# A helical minibinder against a peptidyl-prolyl cis-trans isomerase

The starting design was a 65-residue minibinder that lay against its target, a peptidyl-prolyl cis-trans isomerase, through its second and third helices.

Target: MTRQPGMYATFETTEGTIVCRLFDKEAPKTVANFVDLAEGKREWKHPATGKKSNDRLYDGTIFHRVIPDFMLQGGDPQGTGTGGPGYQFEDETKGSPHKFDKPGKLAMANAGPNTNGSQFFITVVPTDWLTGKHTIFGEVVEGQDVVNKITKVPRARNDRPNKDVVLKKVTIEKA

Starting design: SFRERIKELRREYLEEIRRRGGNPSDEEAQRIFKEVLERVGDISYSRLAEVHKVLRDVVRRVRSE

The predicted pose of the binder on its target:
């Protein structure tokens, strides 16, 4: 396997595999947070129980919101869109060269400026109206077709898939 | 309020698309939306689906006219 040097995240899902290159130079705090939560190397607080955990946060989570021609969203240990890891941290948008000018951007969901937690989304179209408002911390290098497929699964009116699409495991690899 | 801002965004976006001829390509629709968002001002980031719904619904409406 001959991959460019860099940090990569492999998302093993019930619909297939997605691989993203992580932008650890442009969004170092965001990438460190994502990687540490994925590997169980950062304490977090489960929103449903209030209990602290060092479990691998992303393993077994779902994509709780999928919107055709827009994005898929996941990374909430509560699985509802209202949860996170029990803390928030600052945006890494200032000075970033990354824009939502192409499909396949991996970015942090938030509730306004500097409210990043664990939730993320992956785009399937350009969404440049989001540039500067969400930290872009990676991009899809393999499996854009899987991302696209997930956004089109049957779903409820609130965009929740009728049958859970599970993020089974996130594996971090340095190439 | 967020409701008032969404109503304003929808109105402004629809008017702008119509002013430009009323049949944008997907790329044009995105570009116009960004311009209108910048004009209207701050919108809650946690409401991404509701903001995207404005774009989708207005484009669908214009294309069906």
């Amino acid at each position: 396997m001959t991959r460019q040097p860099g940090m990569y995240a492999t998302f093993e899902t019930t619909e297939g595999t997605i691989v993203c290159r992580l932008f650890d130079k442009e969004a170092p705090k965001t990438v460190a947070n994502f990687v540490d939560l994925a590997e169980g190397k950062r304490e977090w607080k489960h929103p449903a129980t209030g209990k602290k955990s060092n479990d691998r946060l992303y393993d077994g989570t779902i994509f709780h919101r999928v919107i055709p021609d827009f994005m898929l969203q996941g990374g909430d240990p509560q699985g509802t869109g209202t949860g996170g890891p029990g803390y928030q941290f600052e945006d890494e948008t200032k000075g970033s060269p990354h824009k939502f000018d192409k499909p396949g951007k991996l970015a942090m969901a938030n509730a306004g400026p500097n409210t990043n937690g664990s939730q993320f989304f992956i785009t399937v179209v350009p969404t440049d109206w989001l540039t500067g408002k969400h930290t872009i911390f990676g991009e899809v290098v393999e499996g854009q077709d899987v991302v696209n497929k997930i956004t089109k699964v049957p779903r409820a009116r609130n965009d929740r898939p009728n049958k859970d699409v599970v993020l089974k495991k996130v594996t971090i690899e340095k190439a | 309020s967020f409701r008032e801002r969404i109503k304003e965004l929808r109105r402004e976006y629809l008017e702008e698309i119509r002013r430009r001829g009323g049949n944008p390509s997907d790329e044009e629709a995105q570009r116009i939306f960004k311009e209108v968002l910048e004009r209207v001002g701050d919108i809650s980031y946690s409401r991404l689906a509701e903001v995207h719904k404005v774009l989708r619904d207005v484009v669908r409406r214009v294309r069906s006219e």

The binder's Gln30, Phe33, Lys34 and Leu37, on helix 2, gathered around the target's Trp129, with Lys34 also forming a salt bridge to Asp128. From helix 3, Leu48, Val51 and His52 met the same tryptophan, Leu48 and His52 also reached the target's Phe70, and Tyr45 rested against the target loops bearing Asn110 and His134.

All structures and outcomes here were computed rather than measured, with each effect judged by comparing predicted interfaces.

## Step 1: K34I and L37Y

Together, K34I and L37Y were predicted to impair binding. Ile34 still touched the target's Asp128 but could not form the salt bridge, and both positions lost Trp129, with Tyr37 meeting the target's Lys133 instead. The binder's His52 also left Trp129. Thinner cover of the tryptophan may explain the result, though neither change was isolated. Both were dropped.

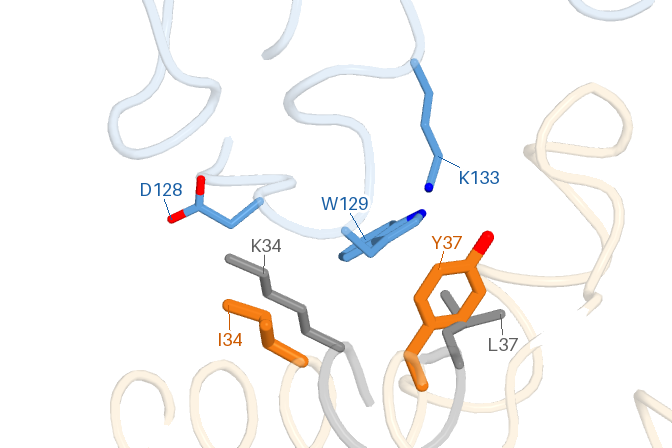
K34I and L37Y near Asp128, Trp129 and Lys133, with old side chains in gray, new ones in orange and target residues in blue. Throughout, dashed lines are the polar contacts of just the one model drawn; the discussion ignores those that don't recur across predictions.

## Step 2: L37I and L55Y

The pair L37I and L55Y left predicted binding about the same. Ile37 sat against the target's Trp129 as leucine had, while Tyr55, on helix 3, gave up what had been only a glancing contact with that ring. The starting design stayed in place.

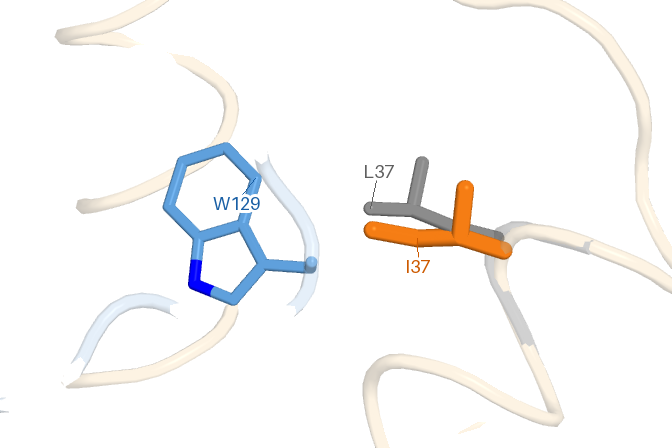
L37I beside the target's Trp129.

## Step 3: A49T

A49T was computed to be unfavorable and was discarded. Ala49, on helix 3, had just grazed the target's Arg65, Ile67 and Asp159, whereas threonine settled against Ile67. That contact does not explain the loss, although a β-branched side chain may fit poorly in this helix.

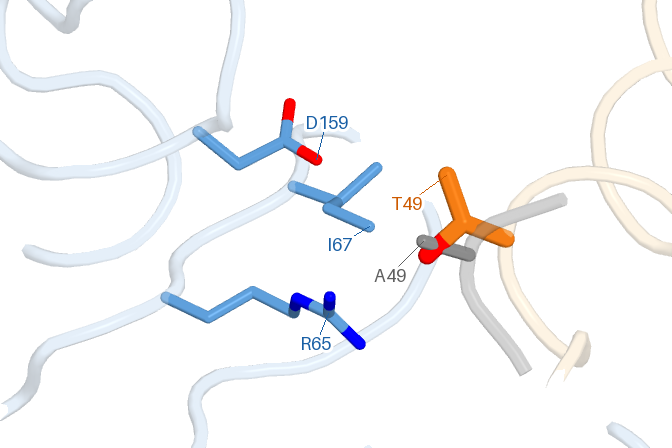
A49T with the target's Arg65, Ile67 and Asp159.

## Step 4: L37V and H52Y

With L37V and H52Y, the design was expected to be a stronger binder. The shorter Val37 lost the target's Trp129, but Tyr52 kept histidine's contacts with Phe70 and Trp129 and added Ile67. The binder's Lys53 also gained a salt bridge to the target's Asp159, while Tyr45 left Gly112. A larger ring plausibly suited the hydrophobic patch, though the credit belongs to the pair. Both changes were carried forward.

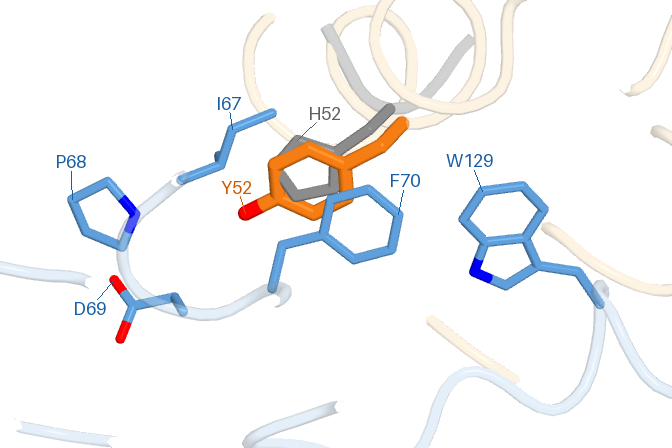
H52Y among the target's Ile67, Pro68, Asp69, Phe70 and Trp129.

## Step 5: Y45F

Y45F brought a predicted gain and was kept. In the best design so far, Tyr45 had leaned on the target's Lys133. The pose now shifted, and Phe45 entered a pocket lined by the target's Phe70, Met71, Gln73, Ala109, Phe121, Leu130 and His134, forming a backbone-to-backbone hydrogen bond with Asn110. Removing the hydroxyl probably let the ring enter a largely nonpolar space without burying a polar group.

The shift also brought the binder's Val37 against Trp129 and Lys133, and its Asp42 against Pro113. The binder's Lys34 parted from Asp128, and its Ser46 from Ala111.

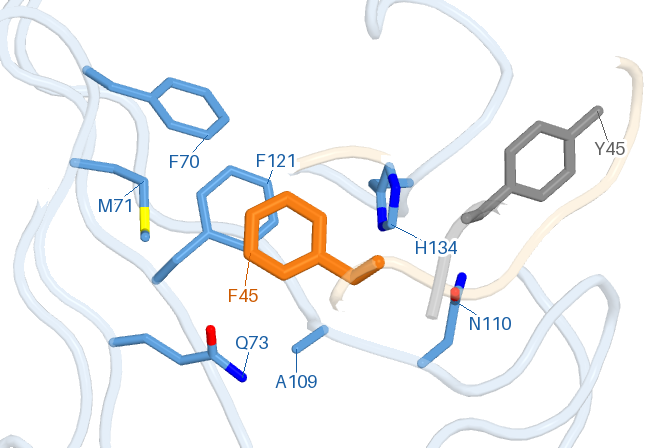
Y45F, with the old binder laid onto the new pose, among the target's Phe70, Met71, Gln73, Ala109, Asn110, Phe121 and His134.

## Step 6: K53W

K53W was inferior by the score, so lysine stayed. It had lain along the target's Ile67 and Asp159, forming a salt bridge with the latter and a hydrogen bond to the backbone of Arg157. Tryptophan merely brushed Asp159. The pose moved, restoring the binder's Lys34 salt bridge but pulling Val37 and Asp42 off the target. This site seemed to suit a flexible positive charge better than bulk.

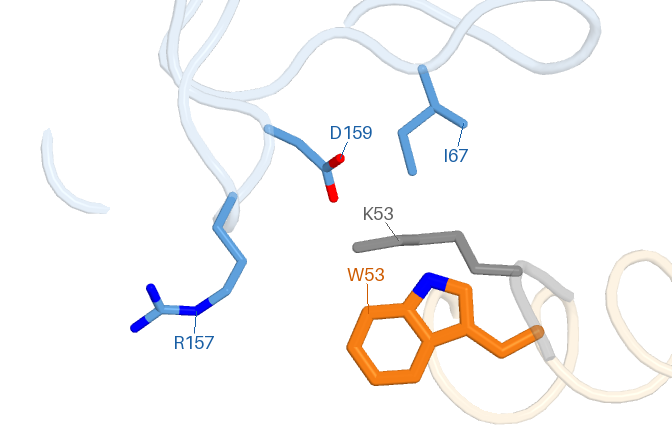
K53W beside the target's Ile67, Arg157 and Asp159.

## Step 7: D42E and R56I

Combining D42E and R56I caused a large predicted loss. Asp42, in the loop before helix 3, had touched the target's Pro113 and paired with Lys133, while Arg56 had donated a hydrogen bond to the backbone of Pro68. Neither replacement held a lasting contact, and the pose shifted, taking Val37 off the target. Glutamate kept the charge but perhaps misplaced it, and isoleucine has no side-chain donor. Their shares could not be separated, and neither was kept.

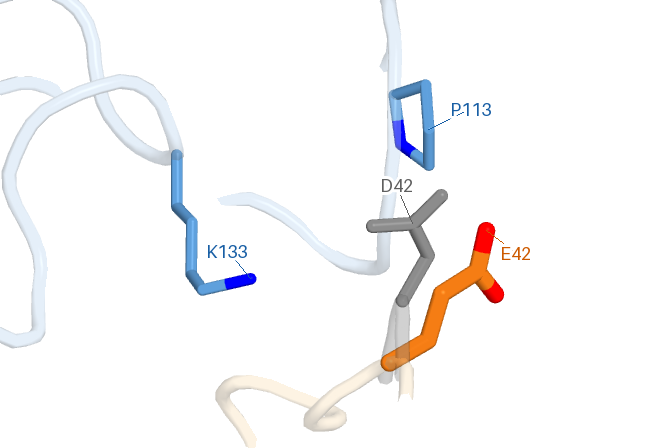
D42E near the target's Pro113 and Lys133.

## Step 8: L48V

L48V was predicted to impair binding and was set aside. Leu48 had spanned the target's Trp129 and Leu130, but valine reached only Trp129, suggesting that it was too short to fill this hydrophobic corner.

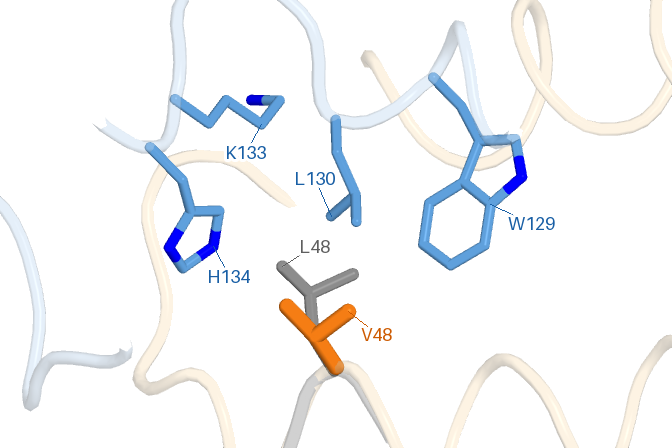
L48V with the target's Trp129, Leu130, Lys133 and His134.

## Step 9: Y52S

Y52S was expected to make a far weaker binder. Serine remained in contact with the target's Phe70 and Trp129 but lost tyrosine's hydrogen bond to the Asp69 backbone. The binder's Val37 and Asp42 lost contacts too, although Lys34 regained Asp128 and Leu48 met Phe70. So small a side chain presumably covered much less of the aromatic patch. Tyrosine was retained.

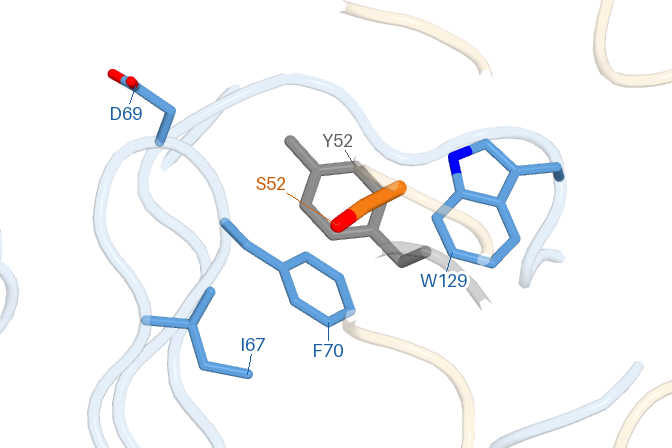
Y52S among the target's Ile67, Asp69, Phe70 and Trp129.

## Step 10: Q30F and K53T

Q30F with K53T was computed to be strongly unfavorable. Phe30 traded glutamine's hydrogen bond to the target's Trp129 for packing against Asp128 and Trp129. Thr53 kept Ile67 but lost the links to Arg157 and Asp159. Losing the lysine's charge would fit step 6, but Phe30 may also have contributed. The pair was dropped.

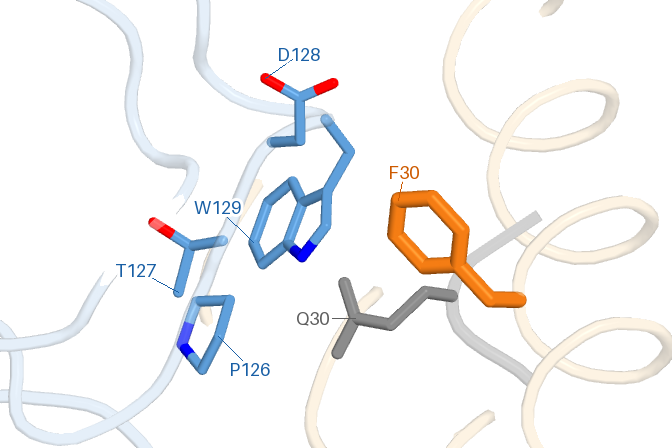
Q30F beside the target's Pro126, Thr127, Asp128 and Trp129.

## Step 11: F33Y

F33Y was predicted to improve binding and joined the best design so far. Either ring rested on the target's Trp129, so the local contacts offer little explanation. Elsewhere, the binder's Ser46 gained a backbone hydrogen bond with the target's Arg65, and its Glu50 drew away from the like-charged Asp159, while Lys34 left Trp129 and Tyr52 lost its bond to Asp69. The benefit may have come from a subtle reseating.

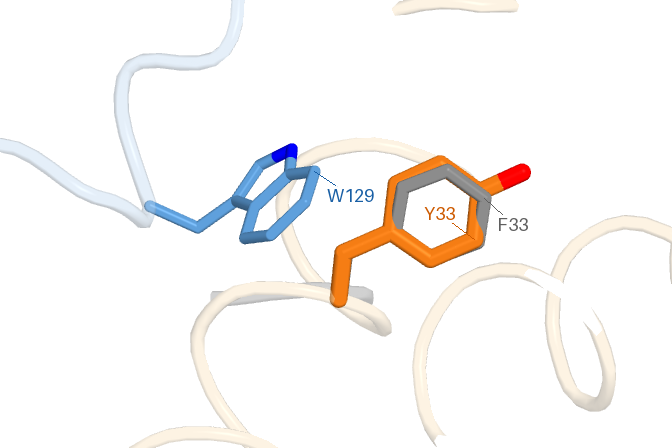
F33Y against the target's Trp129.

## Step 12: L48A

A predicted loss followed L48A, which was not kept. By now Leu48 only skimmed the target's Leu130, Lys133 and His134, and alanine was similarly remote from Trp129 and Leu130. However, the binder's Phe45 lost its contact with Leu130. Taken with the valine result, this suggests that leucine's bulk supported the packing around the pocket.

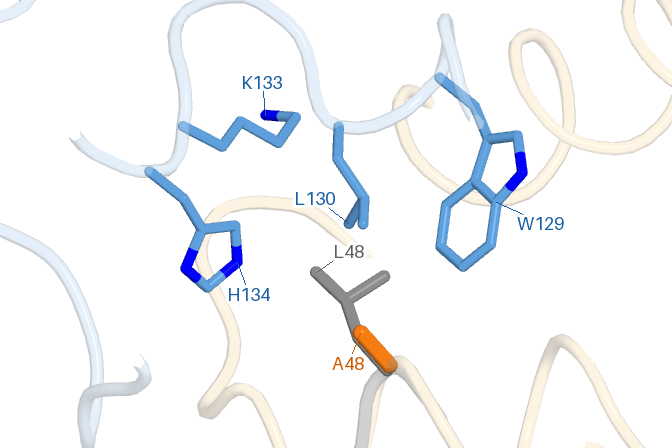
L48A with the target's Trp129, Leu130, Lys133 and His134.

## Step 13: Q30M

Q30M made no clear difference to predicted binding, and glutamine stayed. Methionine gave up the hydrogen bond to the target's Trp129 and lay against Asp128, while the binder's Lys34 recovered its salt bridge and its contact with Trp129. The hydrogen bond thus appeared replaceable.

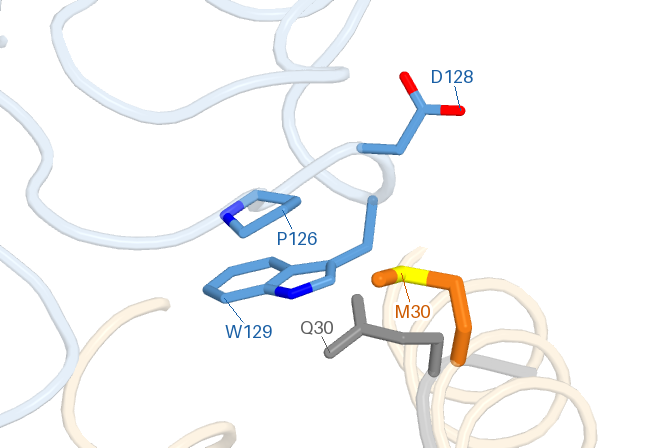
Q30M near the target's Pro126, Asp128 and Trp129.

## Step 14: R56N

With R56N, the design was expected to be a weaker binder, so arginine remained. Asparagine can donate hydrogen bonds, but it was probably too short to reach the target's Pro68 backbone and found no stable partner. The binder's Tyr52 regained its bond to Asp69, while Phe45 lost Leu130.

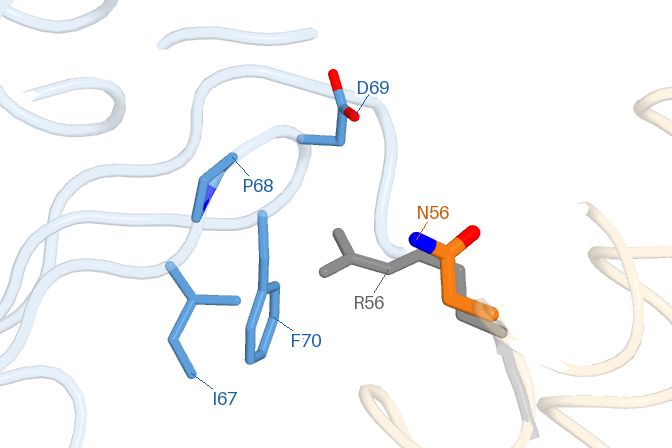
R56N beside the target's Ile67, Pro68, Asp69 and Phe70.

## Step 15: Y52L

Y52L was computed to be unfavorable and was discarded. Leucine kept the target's Trp129 but lost Phe70, and the binder's Arg60 lost its salt bridge to Asp69. Alongside the serine result, this suggests that the site favored a broad aromatic ring, with hydrophobicity alone falling short.

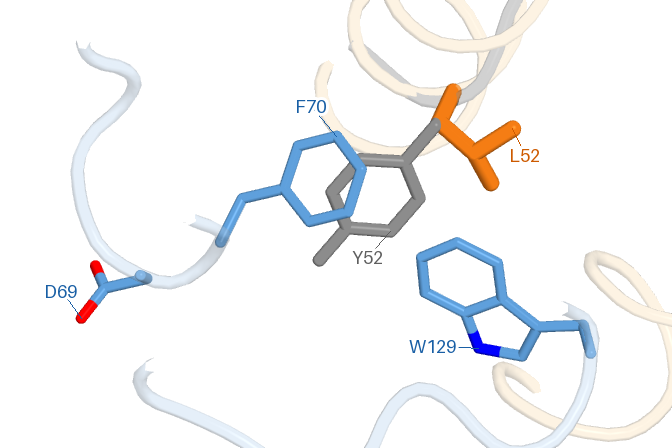
Y52L with the target's Asp69, Phe70 and Trp129.

## Step 16: E38D

E38D was roughly level by the score and was not adopted. Glu38, on helix 2, had no persistent contact with the target. Aspartate came just within reach of the target's Lys133, while the binder's Asp42 lost its salt bridge to that lysine, apparently at little net cost.

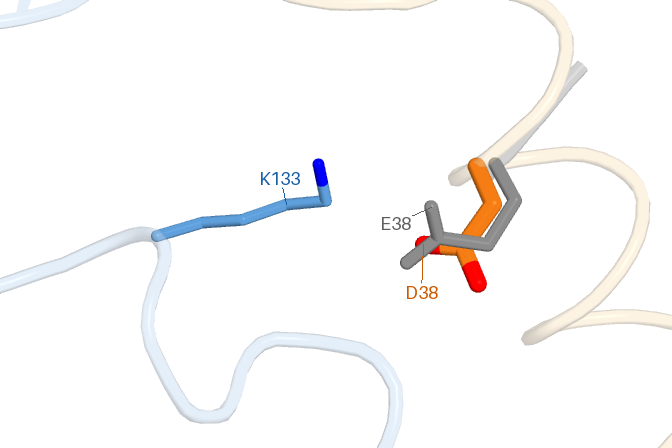
E38D near the target's Lys133.

## The resulting design

The best design overall came from step 11 and carried F33Y, L37V, Y45F and H52Y. It was predicted to bind far better than the starting design, with a confidently modelled interface.

Final design: SFRERIKELRREYLEEIRRRGGNPSDEEAQRIYKEVVERVGDISFSRLAEVYKVLRDVVRRVRSE

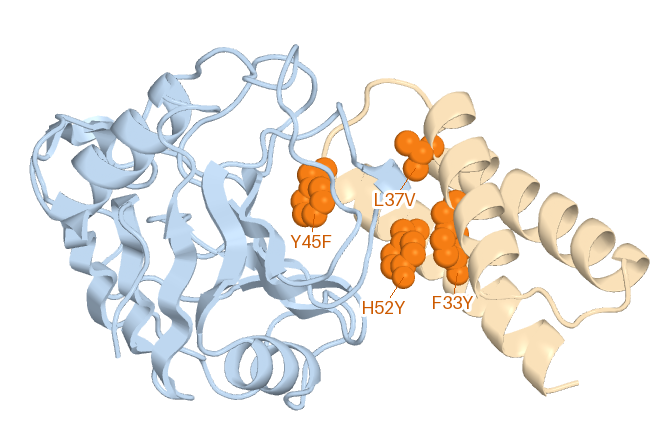
The final complex, with the target in pale blue, the binder in pale orange and side chains that differ from the start as orange spheres.

## What this target wants from a binder

The predictions favored phenylalanine at binder position 45, in the pocket around the target's Phe70, Met71 and Phe121, with leucine close by at 48. They also favored covering the target's Trp129, using tyrosine at 33, valine at 37 (introduced only as part of a pair) and a tyrosine at 52 that reached Phe70 as well.

Around this core, the models preferred long, positive side chains: Lys53 for the target's Asp159 and Arg56 for its Pro68 backbone. The binder's Ser46, Arg60 and Asp42 added polar links to Arg65, Asp69 and Lys133, respectively, though none was varied alone. Positions 30 and 38 accepted methionine and aspartate with little predicted effect.

The predictions argued against a hydroxyl on the ring at 45, smaller residues at 48, serine or leucine at 52, and giving up the charge and reach of 53 or 56. Threonine at 49 also fared worse in the starting pose, a reminder that an added contact need not improve predicted binding.